# An antibody against the helical face of dihydroneopterin aldolase

The starting design is an antibody Fv that lies across the helices and adjoining loops of 7,8-dihydroneopterin aldolase from Alteromonadaceae. Every structure and binding effect here is computed; none is measured.

Target: MDKIIIQGLEVKSLIGVYDWERKAKQALLIDIELNVDLSVAAKSDNVSDTIDYAALALAVEEIANNSEFQLLEALASHIIEHLLSYQGVENAKLAITKPNILPNAVAVTVELSRESN

Starting design: VH: EVQLVESGGGLVQPGGSLRLSCAASGLLGDFYIERWVRQAPGKGLEWVSLINSFGQIKYADSVKGRFIISRHNSKNILYLQMNSLRAEDTAVYFCARWDYLTFEEVWGQGTAVTVSA VL: DIQLTQSPSFLSASVGDRVTITCRASQGIDRFLAWYQQKPGRAPKLLIYAASYLQSGVPSRFSGSGSGTVFTLTISSLQPEDFATYYCQQSENTPWTFGQGTKLEIK

Antibody residues are marked HC (heavy chain) or LC (light chain), and unmarked residues are the target's. Numbering is sequential along each chain.

HC Tyr100 rests on Glu62 and Ile63 and hydrogen-bonds to Asn66. Beside it, HC Leu101 meets His82 and Tyr86, while HC Phe103 covers Ala55, Leu58 and Ala59. HC Phe54 nestles among Ile63, Phe69 and His78, and the light chain lines the edge around Leu58 and Asn65. Each variant builds on the incumbent, the best design so far.

## CDR-H3 and the surface around Glu62

The first variant models glutamate in place of HC Tyr100 and glutamine in place of LC Phe32, and it appears to impair binding. The glutamate puts negative charge beside Glu62, while the glutamine only grazes Glu62 and Asn65, where the ring sat. Repulsion and lost packing may outweigh a new salt bridge from LC Asp30 to Lys12.

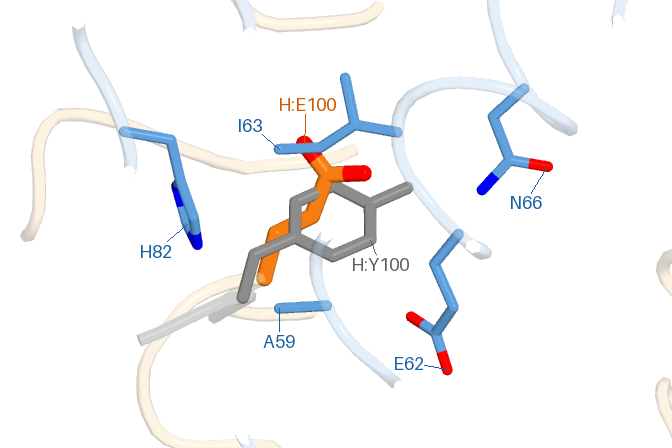
Glutamate replaces HC Tyr100 near Glu62, with the old side chain gray, the new one orange and target residues blue. Dashes in these pictures mark polar contacts in a single prediction; a bond that most other predictions lack is treated as absent in the text.

There is reason to expect that histidine in place of HC Tyr100, with aspartate in place of HC Phe103, makes binding much weaker. No reliable pose emerges, though aspartate is plausibly a poor partner for the nonpolar patch around Leu58.

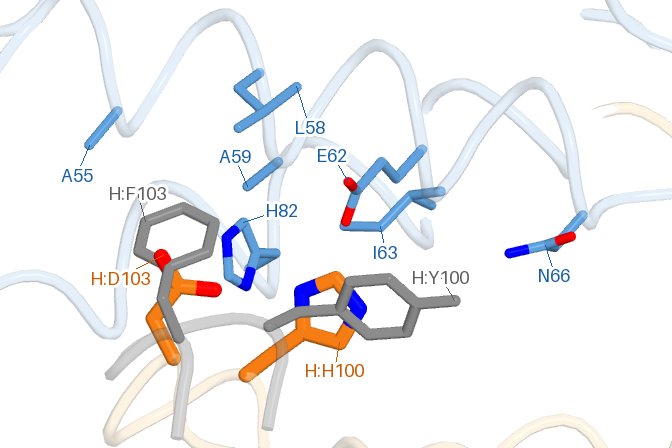
Histidine at HC 100 and aspartate at HC 103 are overlaid on the earlier pose near Leu58 and Glu62.

Predicted affinity with phenylalanine in place of HC Asn52, asparagine in place of HC Tyr100, aspartate in place of HC Leu101 and proline in place of LC Ala50 is greatly reduced. The original residues provide nonpolar packing and hydrogen bonds to Asn66. The variant's placement is uncertain, and no single replacement can be blamed.

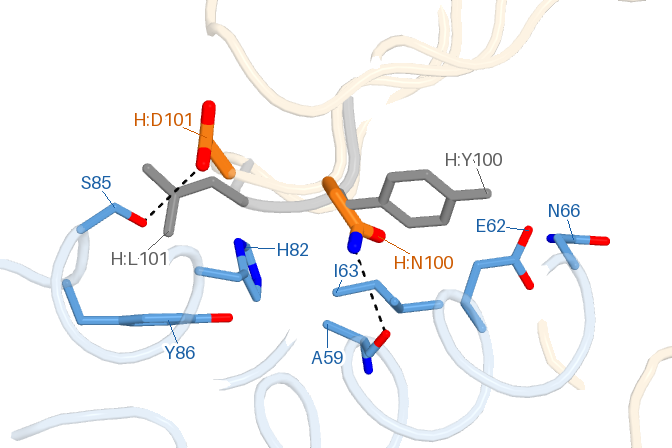
Asparagine at HC 100 and aspartate at HC 101 appear with Asn66, His82 and Tyr86.

The predicted outcome of tryptophan in place of HC Tyr100, arginine in place of HC Leu101, leucine in place of HC Phe103 and aspartate in place of LC Asn93 is a gain in binding. The broader tryptophan ring spans Glu62, Ile63 and Asn66 and hydrogen-bonds to Glu62. Arginine keeps contact with Tyr86 and bonds to the Ser85 backbone, while aspartate turns a glancing contact with Lys25 into a salt bridge. Leucine reaches only Ala55, and LC Tyr53 leaves Leu58. The credit cannot be divided, and all four carry forward in the new incumbent.

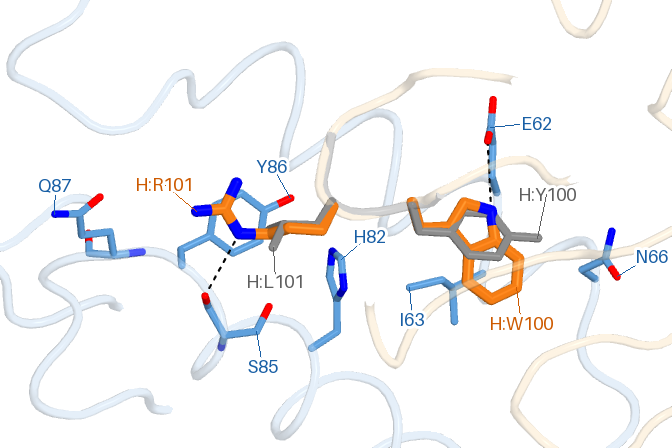
Tryptophan at HC 100 and arginine at HC 101 appear with Glu62, Ser85 and Tyr86.

## The margins of the interface

With methionine in place of HC Glu34 and asparagine in place of LC Tyr53, modeled engagement of the target intensifies. Neither new residue touches the target steadily, and of the old pair only the tyrosine brushes it, at Ala54. HC Arg101 gains contact with His82, but the contacts offer little explanation. Both replacements join the incumbent.

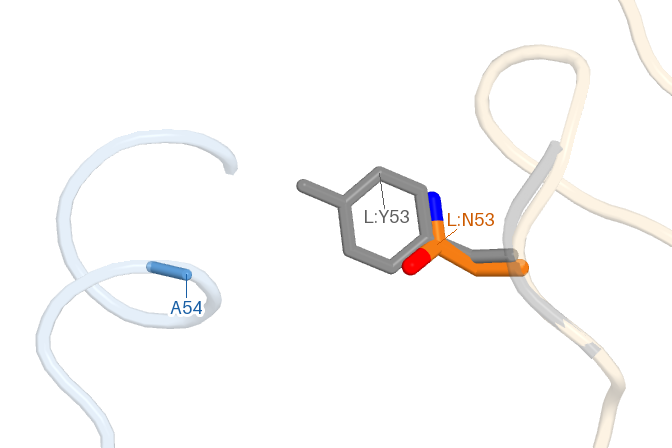
Asparagine replaces LC Tyr53 near Ala54.

## Between Glu62 and Ser85

Modeled next are tyrosine in place of HC Trp100 and lysine in place of HC Arg101, which appear to impair binding severely. Tyrosine hydrogen-bonds to Asn66 instead of Glu62, which may be the poorer arrangement. Lysine retains the Ser85 backbone bond but misses His82.

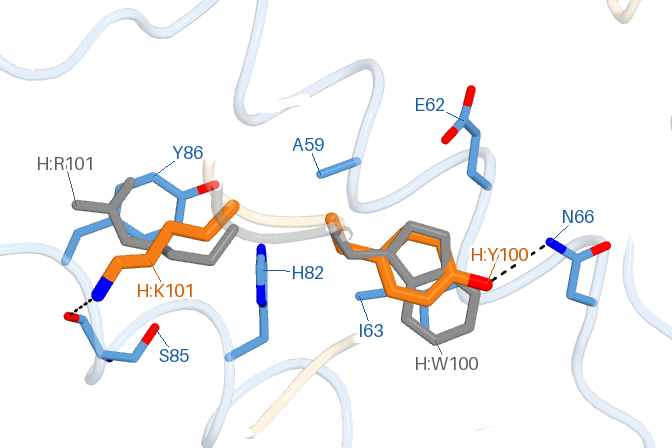
Tyrosine at HC 100 and lysine at HC 101 appear with Glu62, Asn66 and Ser85.

Tyrosine in place of HC Trp100, with leucine in place of HC Arg101, is expected to make binding weaker. Leucine still lies against His82 and Tyr86, but the pair gives up its hydrogen bonds to Glu62 and Ser85. The setback is smaller than with lysine, suggesting that positive charge alone is not what HC 101 needs.

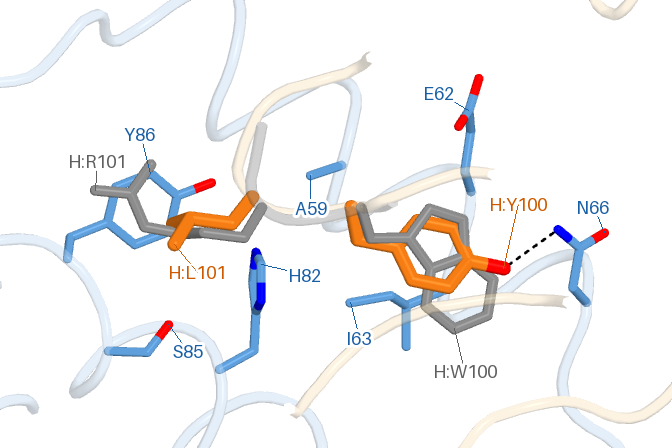
Tyrosine at HC 100 and leucine at HC 101 appear with Glu62, His82 and Tyr86.

Computed affinity with arginine in place of HC Trp98 and glutamate in place of LC Asp30 is improved. Arginine exchanges a hydrogen bond to Glu62 for a salt bridge, and the longer glutamate pairs with Lys12, where aspartate had no steady partner. Matching charges probably help. HC Trp100 also gains a backbone hydrogen bond to His82 and HC Leu103 reaches Ala59, although HC Arg101 leaves His82 and LC Ala50 leaves Leu58. This variant becomes the incumbent.

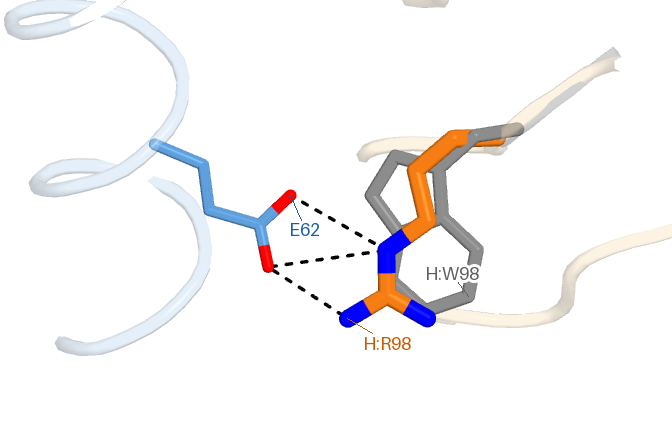
Arginine replaces HC Trp98 beside Glu62.

## The Phe69 patch and neighboring helices

For threonine in place of HC Ile33 and tyrosine in place of HC Phe54, the computed outcome is a large loss of binding. The variant cannot be placed with confidence. Threonine may weaken isoleucine's contact with Asn66, or tyrosine's hydroxyl may fit poorly among Ile63, Phe69 and His78.

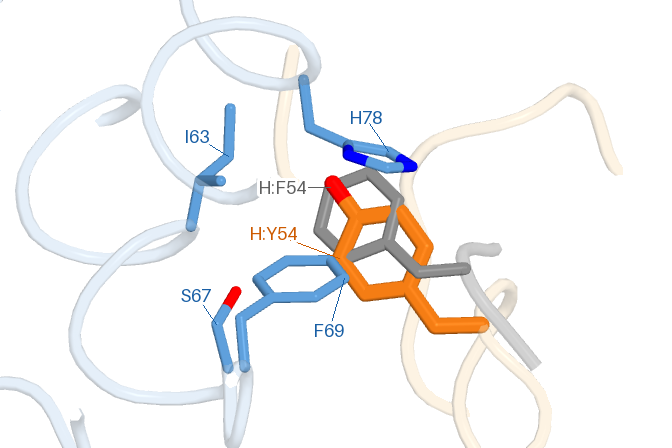
Tyrosine replaces HC Phe54 near Ile63, Phe69 and His78.

With tyrosine in place of HC Phe31, arginine in place of HC Trp100, glutamate in place of HC Arg101 and tyrosine in place of HC Leu103, predicted engagement wanes sharply. There is no dependable structure to inspect, but the central ring is gone, and glutamate cannot ordinarily donate a hydrogen bond to Ser85 as arginine can.

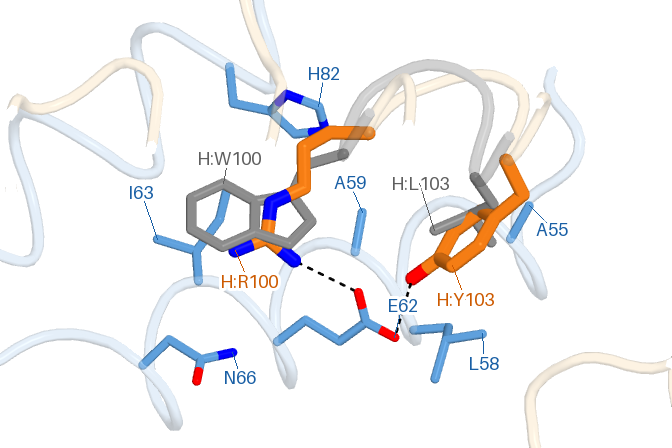
Arginine at HC 100 and tyrosine at HC 103 appear with Ala55, Glu62 and Ile63.

Glutamine in place of HC Phe54 and methionine in place of LC Tyr49, modeled together, appear to impair binding greatly. Glutamine hydrogen-bonds to His78 but abandons Ile63 and Phe69, and methionine loses tyrosine's hold on Leu58. The salt bridge from HC Arg98 to Glu62 also disappears. The new polar contact seems poor compensation.

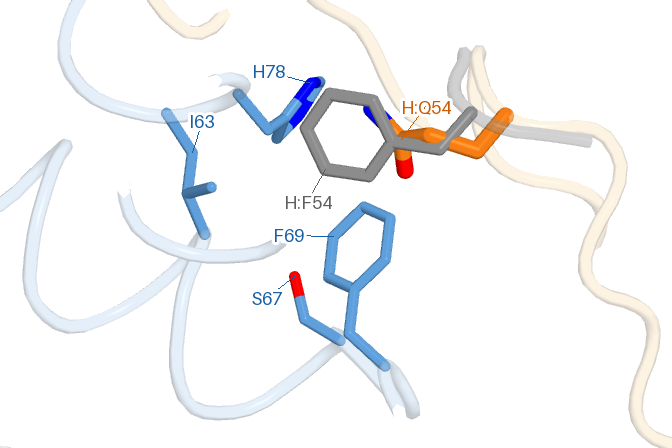
Glutamine replaces HC Phe54 near Ile63, Phe69 and His78.

There is reason to expect that isoleucine in place of HC Leu103, with glutamate in place of LC Asp93, makes binding much weaker. Isoleucine keeps Ala59 but loses Ala55, and HC Trp100 loses its backbone bond to His82. Either acid only skims Lys25 here. Isoleucine's branching may shift the loop, though these modest changes hardly explain so large a drop.

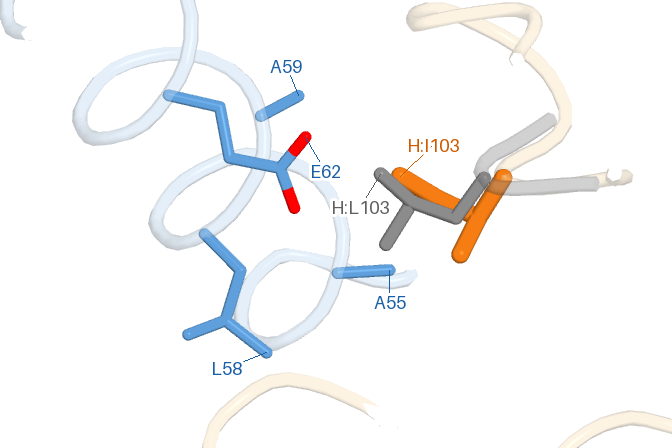
Isoleucine replaces HC Leu103 near Ala55 and Ala59.

Predicted affinity with tryptophan in place of HC Arg98 and tyrosine in place of HC Trp100 is sharply reduced. Both restored residues touch Glu62, but the salt bridge becomes a hydrogen bond, and tyrosine bonds to Asn66 instead of Glu62 and His82. LC Glu30 also ends up near the like-charged Glu61, possibly adding repulsion.

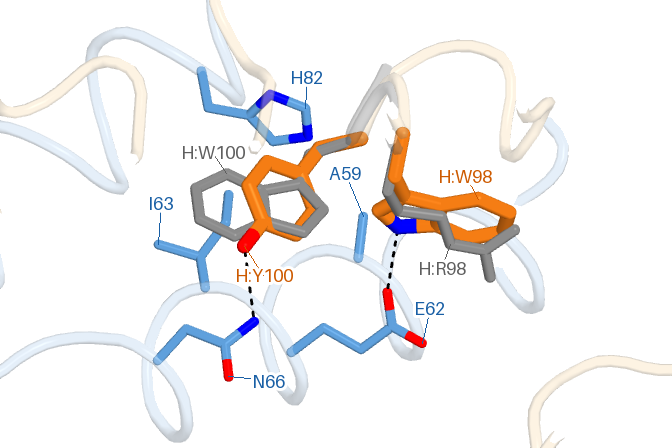
Tryptophan at HC 98 and tyrosine at HC 100 appear with Glu62 and Asn66.

The expected outcome of lysine in place of HC Trp100 and glutamine in place of LC Ser91 is a large loss of binding. The pose is unresolved. Lysine probably cannot reproduce the ring's broad packing, and glutamine might disturb serine's backbone bond to Asn65.

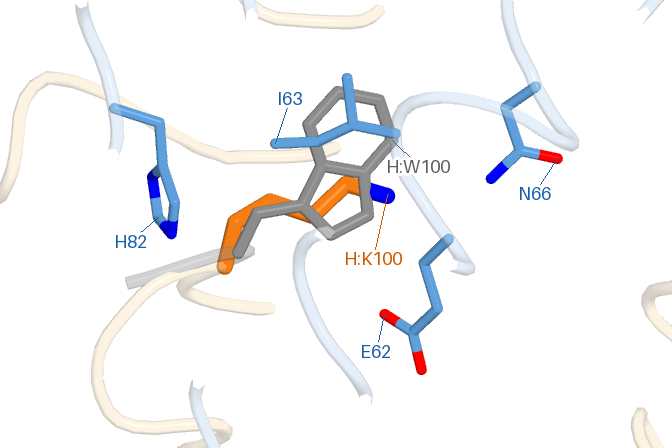
Lysine replaces HC Trp100 near Glu62, Ile63 and Asn66.

## Around Glu68 and His82

With phenylalanine in place of HC Gln56 and proline in place of HC Leu103, computed engagement wanes. Phenylalanine lies along Ser67, Glu68 and Phe69 but lacks glutamine's bond to the Glu68 backbone. Proline leaves Ala55 and Ala59, and HC Trp100 loses its hydrogen bonds, perhaps because proline reshapes the loop.

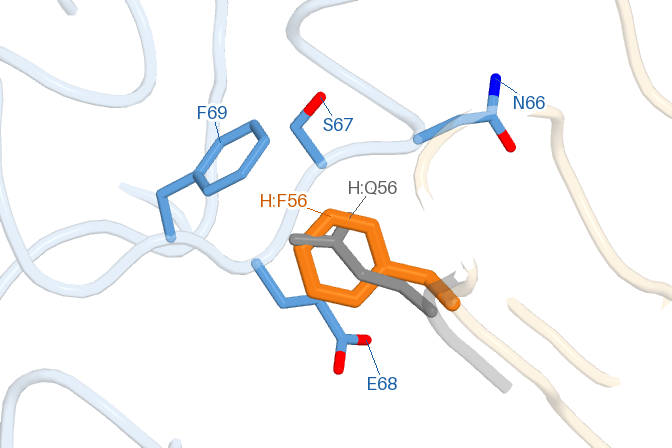
Phenylalanine replaces HC Gln56 beside Ser67, Glu68 and Phe69.

This variant models threonine in place of HC Asn52 and serine in place of HC Ile57, and it appears to impair binding. Threonine fails to keep asparagine's bond to the Asn66 backbone, a plausible cost, while serine gives up a faint contact with Glu68.

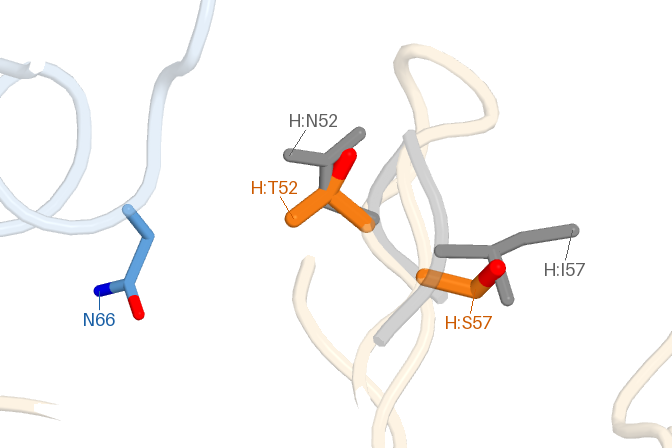
Threonine at HC 52 and serine at HC 57 appear with Asn66.

Glutamate in place of HC Phe31, with tyrosine in place of HC Trp100, is expected to make binding much weaker. Phenylalanine covers Glu81, His82 and Ser85, whereas glutamate touches only His82. Tyrosine stays on Glu62 and Ile63 without tryptophan's hydrogen bonds. A renewed salt bridge from LC Asp93 to Lys25 apparently cannot offset these losses.

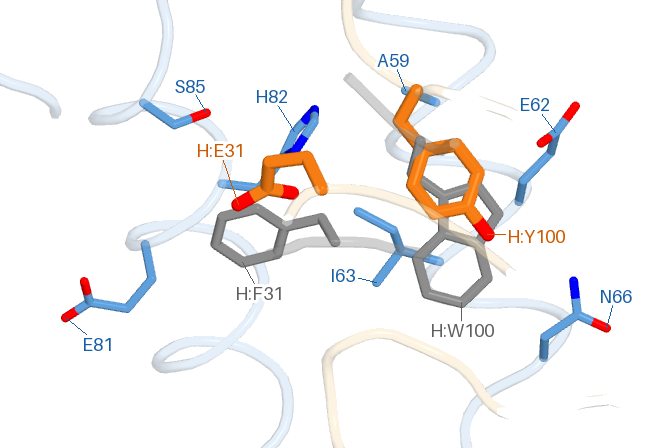
Glutamate at HC 31 and tyrosine at HC 100 appear with Glu62, Glu81 and His82.

## The whole interface

The best design is the incumbent carrying HC Met34, HC Arg98, HC Trp100, HC Arg101, HC Leu103, LC Glu30, LC Asn53 and LC Asp93. It has a confidently modeled interface and is predicted to bind far better than the start.

Final design: VH: EVQLVESGGGLVQPGGSLRLSCAASGLLGDFYIMRWVRQAPGKGLEWVSLINSFGQIKYADSVKGRFIISRHNSKNILYLQMNSLRAEDTAVYFCARRDWRTLEEVWGQGTAVTVSA VL: DIQLTQSPSFLSASVGDRVTITCRASQGIERFLAWYQQKPGRAPKLLIYAASNLQSGVPSRFSGSGSGTVFTLTISSLQPEDFATYYCQQSEDTPWTFGQGTKLEIK

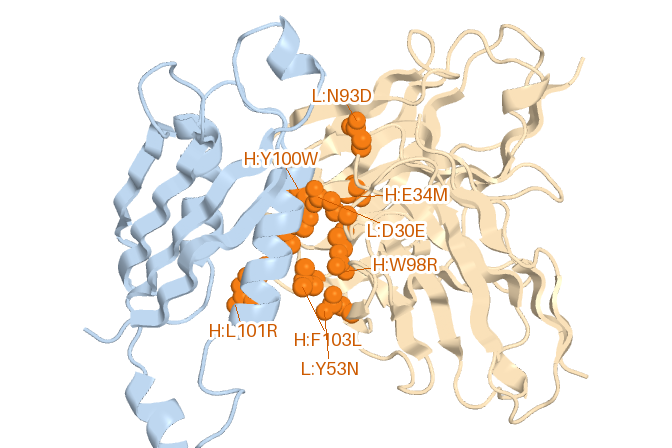
The final complex shows the target in pale blue, the antibody in pale orange and changed side chains as orange spheres.

The predictions favor an aromatic core: tryptophan at HC 100 across Glu62, Ile63 and Asn66, phenylalanine at HC 54 against Phe69, and phenylalanine at HC 31 over His82. Around it, they favor complementary charges, with arginine at HC 98 facing Glu62 and glutamate at LC 30 facing Lys12. They also prefer side chains that hydrogen-bond to the target's backbone, as HC Asn52, HC Gln56 and HC Arg101 do, and leucine at HC 103 on Ala55 and Ala59.

They disfavor trading core rings for charged or small polar residues, putting an acid beside Glu62, and placing aspartate, proline or even isoleucine at HC 103. Because the replacements come in groups, each single-position preference remains an inference.